The surface that this minibinder covered on alpha-ribazole phosphatase, from Pseudomonadota, consisted of a helical stretch and the loops beside it, with a cluster of aromatic and aliphatic side chains bordered by charged ones. All structures and binding effects described here were predicted by computation, and none is an experimental result.

Target sequence: MELHLIRHPRPDVPAGVCYGQRDVGLAEPAATVAARLRPLLPPQFELHASPLARARLLAEALGEPRLDARLKEIHFGEWEGQLFAELGGALDEWATDPLGFRAPGGESAREMSIRVLHWLDALLASAPPRPVVVVAHGGPLRAIAGHLLGLPAERWLGLDFECGHVTRLDVENWGVVLKWFNR

Starting binder, 94 residues: MRLLARVERGGFDLIVERDDDGRIVVRDEDAEEYDLRATAEPLSGNRYKVTLSGSGENRPPGSSSEEVTLNDIEDFVDLFAKHQSAANLLAKFM

Folding the sequences together gives this model.
Amino acid sequence: MELHLIRHPRPDVPAGVCYGQRDVGLAEPAATVAARLRPLLPPQFELHASPLARARLLAEALGEPRLDARLKEIHFGEWEGQLFAELGGALDEWATDPLGFRAPGGESAREMSIRVLHWLDALLASAPPRPVVVVAHGGPLRAIAGHLLGLPAERWLGLDFECGHVTRLDVENWGVVLKWFNR
Amino acid sequence: MRLLARVERGGFDLIVERDDDGRIVVRDEDAEEYDLRATAEPLSGNRYKVTLSGSGENRPPGSSSEEVTLNDIEDFVDLFAKHQSAANLLAKFM
């Protein structure tokens, strides 16, 4: 099965601001990004997306997405909308355990990965007859690819998915092949 | 601002300066869209009020402060580099 992972285009949010599940828009037109990506995608595919606008809008420019809340970015709770400098020492504490730390009112990266991988398990169990395209966020895509490639969760950040780019994995019974990264 | 030092720490090329009020300021020489600065104000002995402030395009600066012990300028540079590294890590998560 061909699996195409797309990180949403650049969001309309200032650098140094934590946004998580805040429903921020796009800094560039979804149609422009879709036009660049379309030649890289198979002619027919099953389309899945995060319901957050920055992912959903690109997915809607590519086709008719099945939206799934399990594909949302990590919920950073009370950190959302704050500058990194405003987080102060709490940000430093987070960095010592980024998988386990939960911002107030949010979720940990481990909790996010559990819901994302539950979605992936359901997808794979459905045995899709066509290539699959997923439009989501850095956190969810790292969890999907990292898990499929057998990376421990502590190493998933090594997968540097770029906004508005596509990565292809071939998921086979015998294993997983990374065909290309950030096209 | 008066340049005091250039220091390589934690993978960053840092600038240490003295402002017009005599405070010590650390910043990343290579900062692009997000400009983080740390300012140390003396309290007593080796205790300082450190203010982290950051700004980005189209957003007013925001800050936080805490009281810390700094035995020398290297402790202050280490504090900045740690926070900048954590900020870069959070940016990759999003």

At the outset, the binder's C-terminal helix placed L90 among target C18, F76, W79, F84, L91 and W94. Binder Y34 and S64 hydrogen-bonded to the backbone of target A85, and binder H83 to target D92. Each design below added mutations to the parent sequence, meaning the best binder up to that point, and was compared with it.

K82→L + A86→I gave a poorer predicted binder. In the helix, K82 had rested against target D92, an acidic neighbour suited to lysine, and leucine hardly reached it. I86 kept target L91 and added W94, but binder Y34 traded target A15, G16 and F84 for E86. The extra hydrophobic contact may not have repaid these disturbances, and the parent sequence was kept.

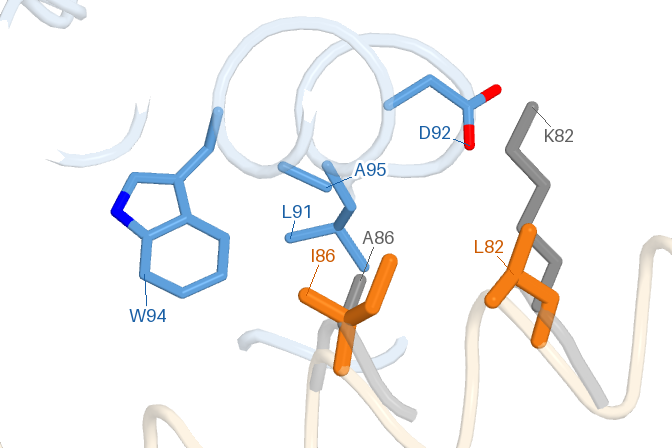
A86→I and K82→L near target L91, D92, W94 and A95, with old side chains in gray, new ones in orange and target residues in blue. Each close-up shows one of several predicted models, with close polar atoms joined by dashes; the text counts only contacts that most of the models share.

With L52→P + S63→M, the modelled interaction became much weaker. Both strand residues had been marginal to the interface, L52 near target A85 and G88, and S63 near target A85 and E86. The variant could not be placed reliably on the target. Proline lacks the backbone NH used in strand pairing, so damage to the sheet was a plausible cause, although methionine could also have contributed.

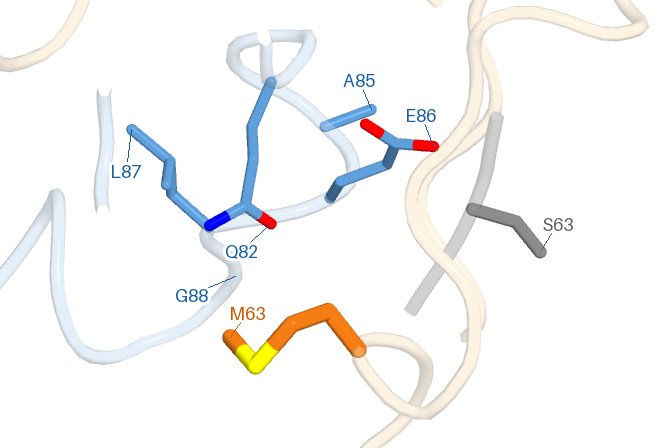
S63→M, laid onto the parent's pose, with target Q82, A85, E86, L87 and G88.

A91→Y + K92→Y made a far poorer predicted binder. Near the end of the helix, A91 had fitted against target F84, whereas Y91 only grazed target R7. Y92 preserved the backbone hydrogen bond to target R142 but could not replace lysine's salt bridge to target D160. Both added bulk and lost charge may have mattered.

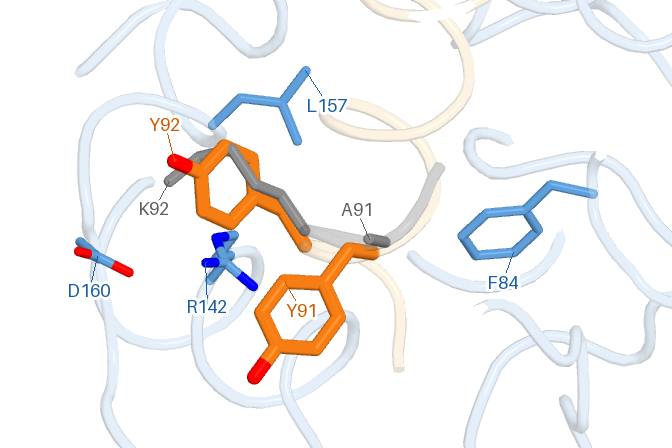
K92→Y and A91→Y with target F84, R142, L157 and D160.

The modelled interaction weakened with E33→M + P60→V. These loop positions only brushed target A15 and L83, respectively, before and after mutation, while contact with target P14 passed from binder R59 to E57. The new hydrophobic side chains found little to cover, but the contacts did not clearly explain the decline.

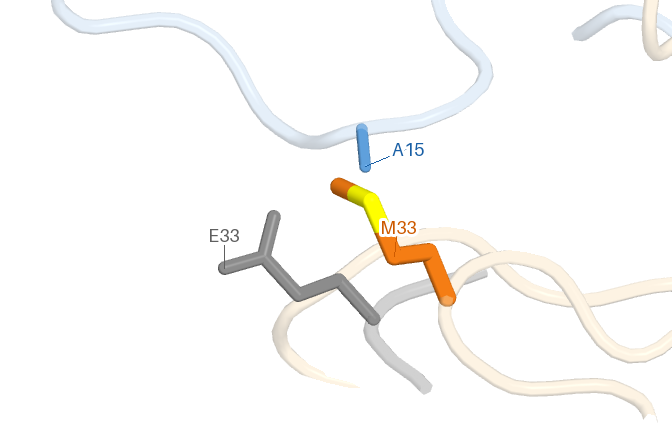
E33→M beside target A15.

T39→I + R59→H produced a better predicted binder and became the parent sequence. In its loop, H59 retained arginine's packing against target P14, V17 and L83 while giving up a hydrogen bond to the backbone of target G81. Strand position 39 had no lasting target contact in either form. A compact ring may cost less to immobilize than arginine, and isoleucine suits strands, but neither effect was isolated.

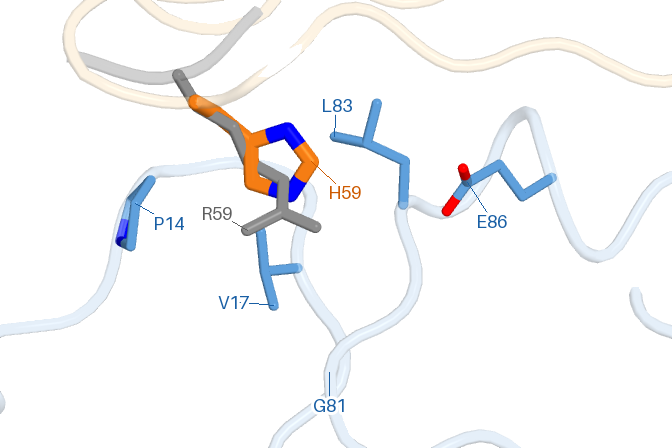
R59→H with target P14, V17, G81, L83 and E86.

H59→M + S64→I left the modelled interaction much weaker, with no dependable bound arrangement. The mutations removed both the loop histidine that lay against target P14, V17 and L83 and the strand serine that bonded to the backbone of target A85. Isoleucine is bulkier and has no hydroxyl, so it probably suited that polar contact badly.

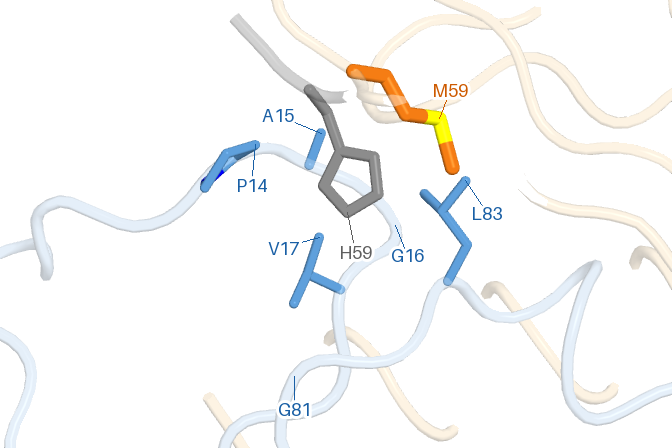
H59→M, laid onto the parent's pose, with target P14, A15, G16, V17, G81 and L83.

The design L52→M + G62→A + S64→T was a far poorer predicted binder. M52 stayed peripheral, and A62 gained packing against target L83 and E86. T64, despite its hydroxyl, lost the hydrogen bond to target A85 and the packing against E86. Binder Y34 also lost target L83 and F84, while H59 shifted from target V17 to A15. Even modest changes to these strands seemed able to displace the nearby loops.

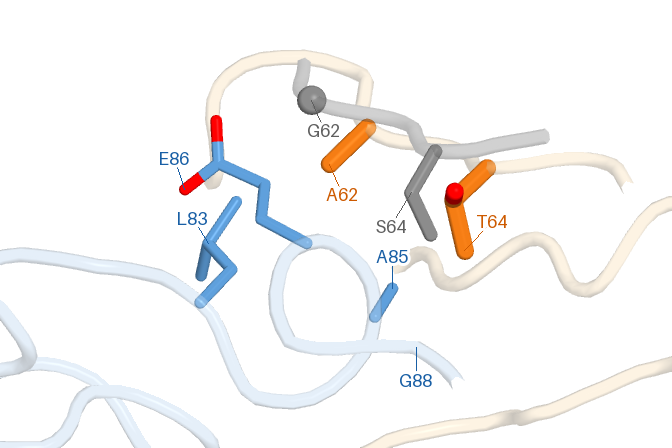
S64→T and G62→A with target L83, A85, E86 and G88.

N58→E + H83→S + L90→V greatly weakened the modelled interaction. Loop position 58 remained at the fringe, near target P14. In the helix, H83 had hydrogen-bonded to target D92 and the backbone of F84, and the shorter serine did neither. V90 no longer reached target C18 or W79. Binder K92 also came close to the like charge of target R142. Shortening the helix side chains probably left the interface underfilled, despite some new contacts elsewhere.

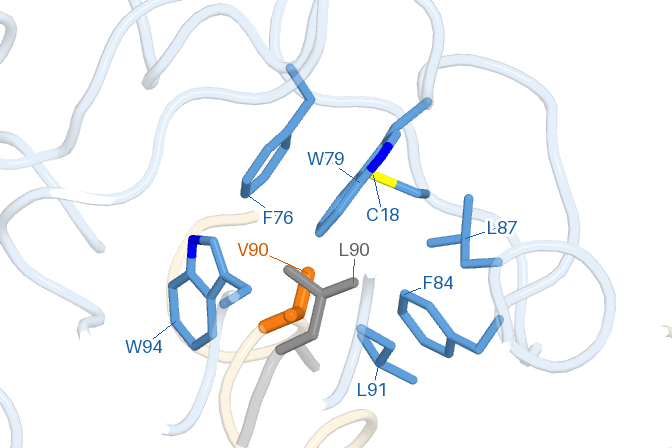
L90→V among target C18, F76, W79, F84, L87, L91 and W94.

A much poorer predicted binder resulted from L36→N + P61→I. Strand residue L36 had supplied a nonpolar contact to target A85, while loop residue P61 had only skimmed target L83. The variant's position on the target was uncertain. A polar amide in place of leucine, or a loop freed from proline's constraint, could have been responsible.

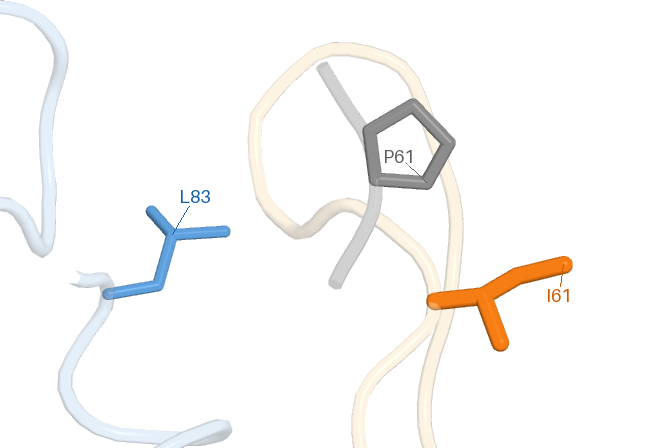
P61→I beside target L83.

After A87→V + F93→Q, the modelled interaction was much weaker. In the helix, V87 kept target F84 and added L91. Q93 retained target W94 and L157, exchanged P98 and A109 for F76, and made a backbone hydrogen bond to target R142. However, binder Y34 lost target L83, L90 lost target C18, and M94 lost its backbone bond to target Y19. The local gains appeared to come at the expense of the wider fit.

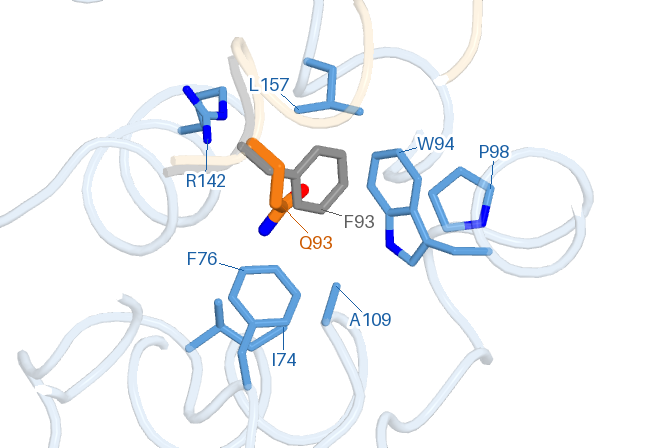
F93→Q with target I74, F76, W94, P98, A109, R142 and L157.

N58→Y + S64→F + L90→W yielded a far poorer predicted binder, for which no trustworthy complex emerged. N58 had been peripheral, but S64 had bonded to the target backbone and L90 had already occupied the aromatic cluster. Large rings may have been too bulky for those two sites, even where the surroundings were hydrophobic.

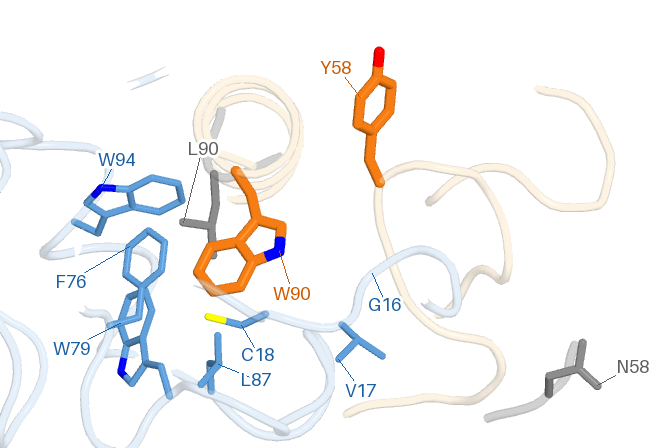
L90→W and N58→Y with target G16, V17, C18, F76, W79, L87 and W94.

The helix mutations A86→V + K92→L made the modelled interaction much weaker. A86 had touched target L91, and K92 had bonded through its backbone to target R142. No reliable placement was available to show the new contacts. Branched valine is less favorable in a helix than alanine, and leucine removed a positive charge, but either explanation remained tentative.

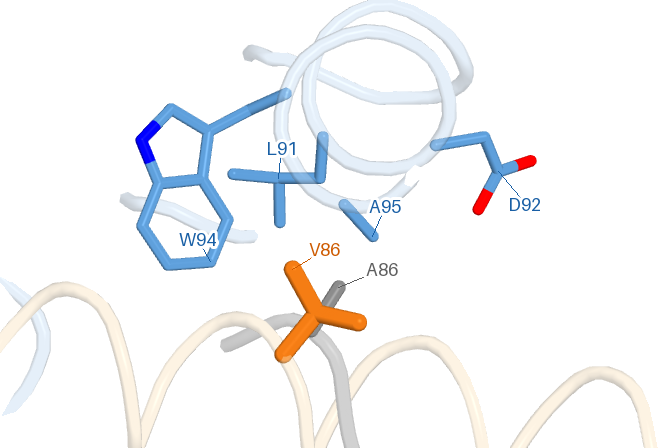
A86→V with target L91, D92, W94 and A95.

With E66→R + A87→S, the modelled interaction grew stronger, and both mutations entered the parent sequence. Strand residue E66 had made no persistent target contact, whereas R66 formed a salt bridge with target D92. Helix residue S87 remained against target F84, and binder H83 gained a hydrogen bond to the backbone of target G88. Charge complementarity offered a likely explanation, although serine's share could not be separated.

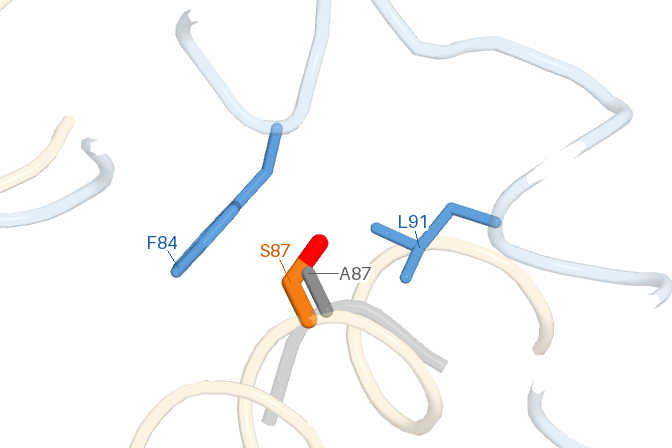
A87→S with target F84 and L91.

L90→Y + M94→I was a much poorer predicted binder. Y90 touched the same target residues as leucine had. At the terminus, I94 kept a backbone bond to target R7 but lost target C18, Y19 and F84, lying against G16 instead. Binder Y34 lost target A15 and G16 and its bond to A85. The larger ring, the branched terminal residue or both may have shifted the binder's seating.

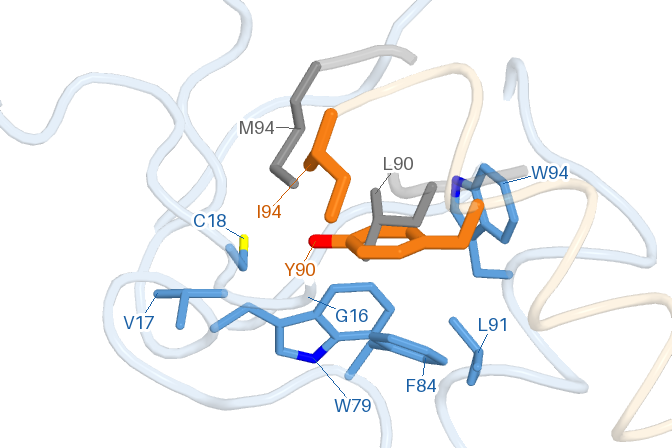
L90→Y and M94→I with target G16, V17, C18, W79, F84, L91 and W94.

Y34→I + G54→V + H83→Y sharply weakened the modelled interaction and left the bound geometry unresolved. Loop residue Y34 had combined packing with a hydrogen bond to target A85, and helix residue H83 had bonded to target F84, G88 and D92. The replacements were unlikely to reproduce that network, and valine added bulk where strand residue G54 had lightly met target L83 and A85.

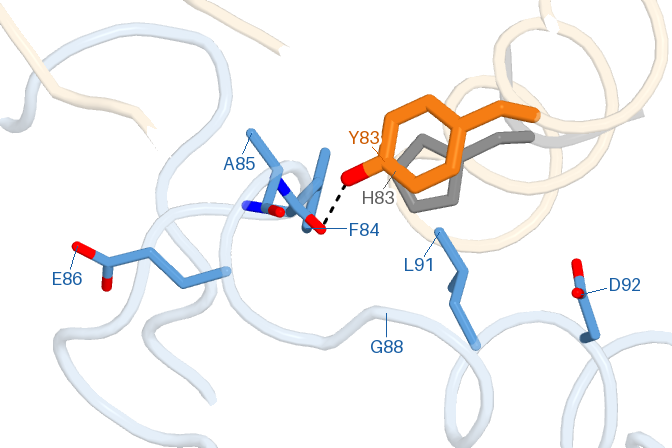
H83→Y with target F84, A85, E86, G88, L91 and D92.

G56→S + E57→K + F93→A gave a better predicted binder and was carried forward. Positions 56 and 57 had lacked stable target contacts. Now strand residue S56 hydrogen-bonded to the backbone of target A15, and loop residue K57 just reached target P14. In the helix, A93 gave up target I74, F76 and L157, kept W94 and gained a backbone bond to target R142. Binder H83 lost its packing against target D92 but kept the hydrogen bond. The new polar contacts may have outweighed the lost packing, though no single mutation could be credited.

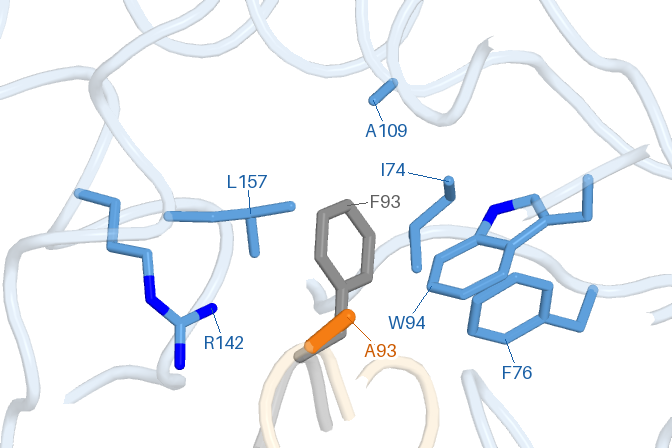
F93→A with target I74, F76, W94, A109, R142 and L157.

The best design overall therefore carried T39→I + G56→S + E57→K + R59→H + E66→R + A87→S + F93→A. It was a far better predicted binder than the starting sequence, and its interface was modelled with confidence.

Final sequence: MRLLARVERGGFDLIVERDDDGRIVVRDEDAEEYDLRAIAEPLSGNRYKVTLSGSSKNHPPGSSSREVTLNDIEDFVDLFAKHQSASNLLAKAM

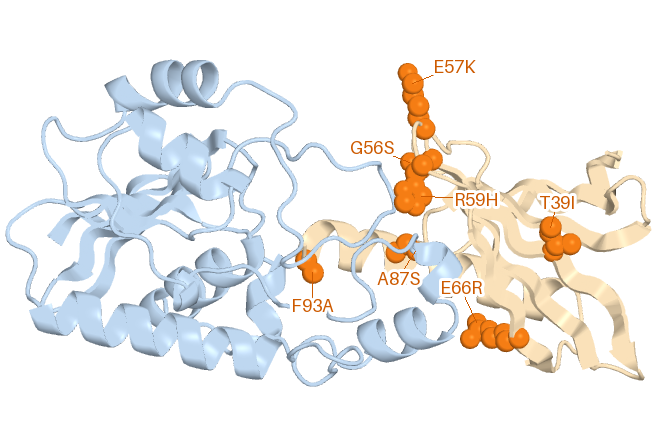
The whole final complex, with the target in pale blue, the binder in pale orange and side chains that differ from the start as orange spheres.

For this target, the predictions favored a closely fitted hydrophobic center surrounded by hydrogen bonds. The center paired binder L90 with the target's aromatic cluster, supported by L89 and a flexible M94, with small side chains at binder positions 86, 87 and 91 against target L91 and F84. Binder position 93 did not need an aromatic ring, at least alongside S56 and K57. Around the center, the favored binder residues were Y34, S56, S64 and H83 for bonding to the target backbone, L36 and H59 for packing, and positive R66 and K92 opposite target D92 and D160.

The predictions disfavored designs that made binder position 90 smaller or aromatic, replaced Y34, S64 or H83, put branched or bulky side chains at 86, 87 or 91, removed the charge at 92, or introduced proline into a strand. Because mutations always came in groups, these preferences applied most firmly to the combinations tried. Taken together, they favored preserving the central fit and adding polar partners around it over adding hydrophobic bulk.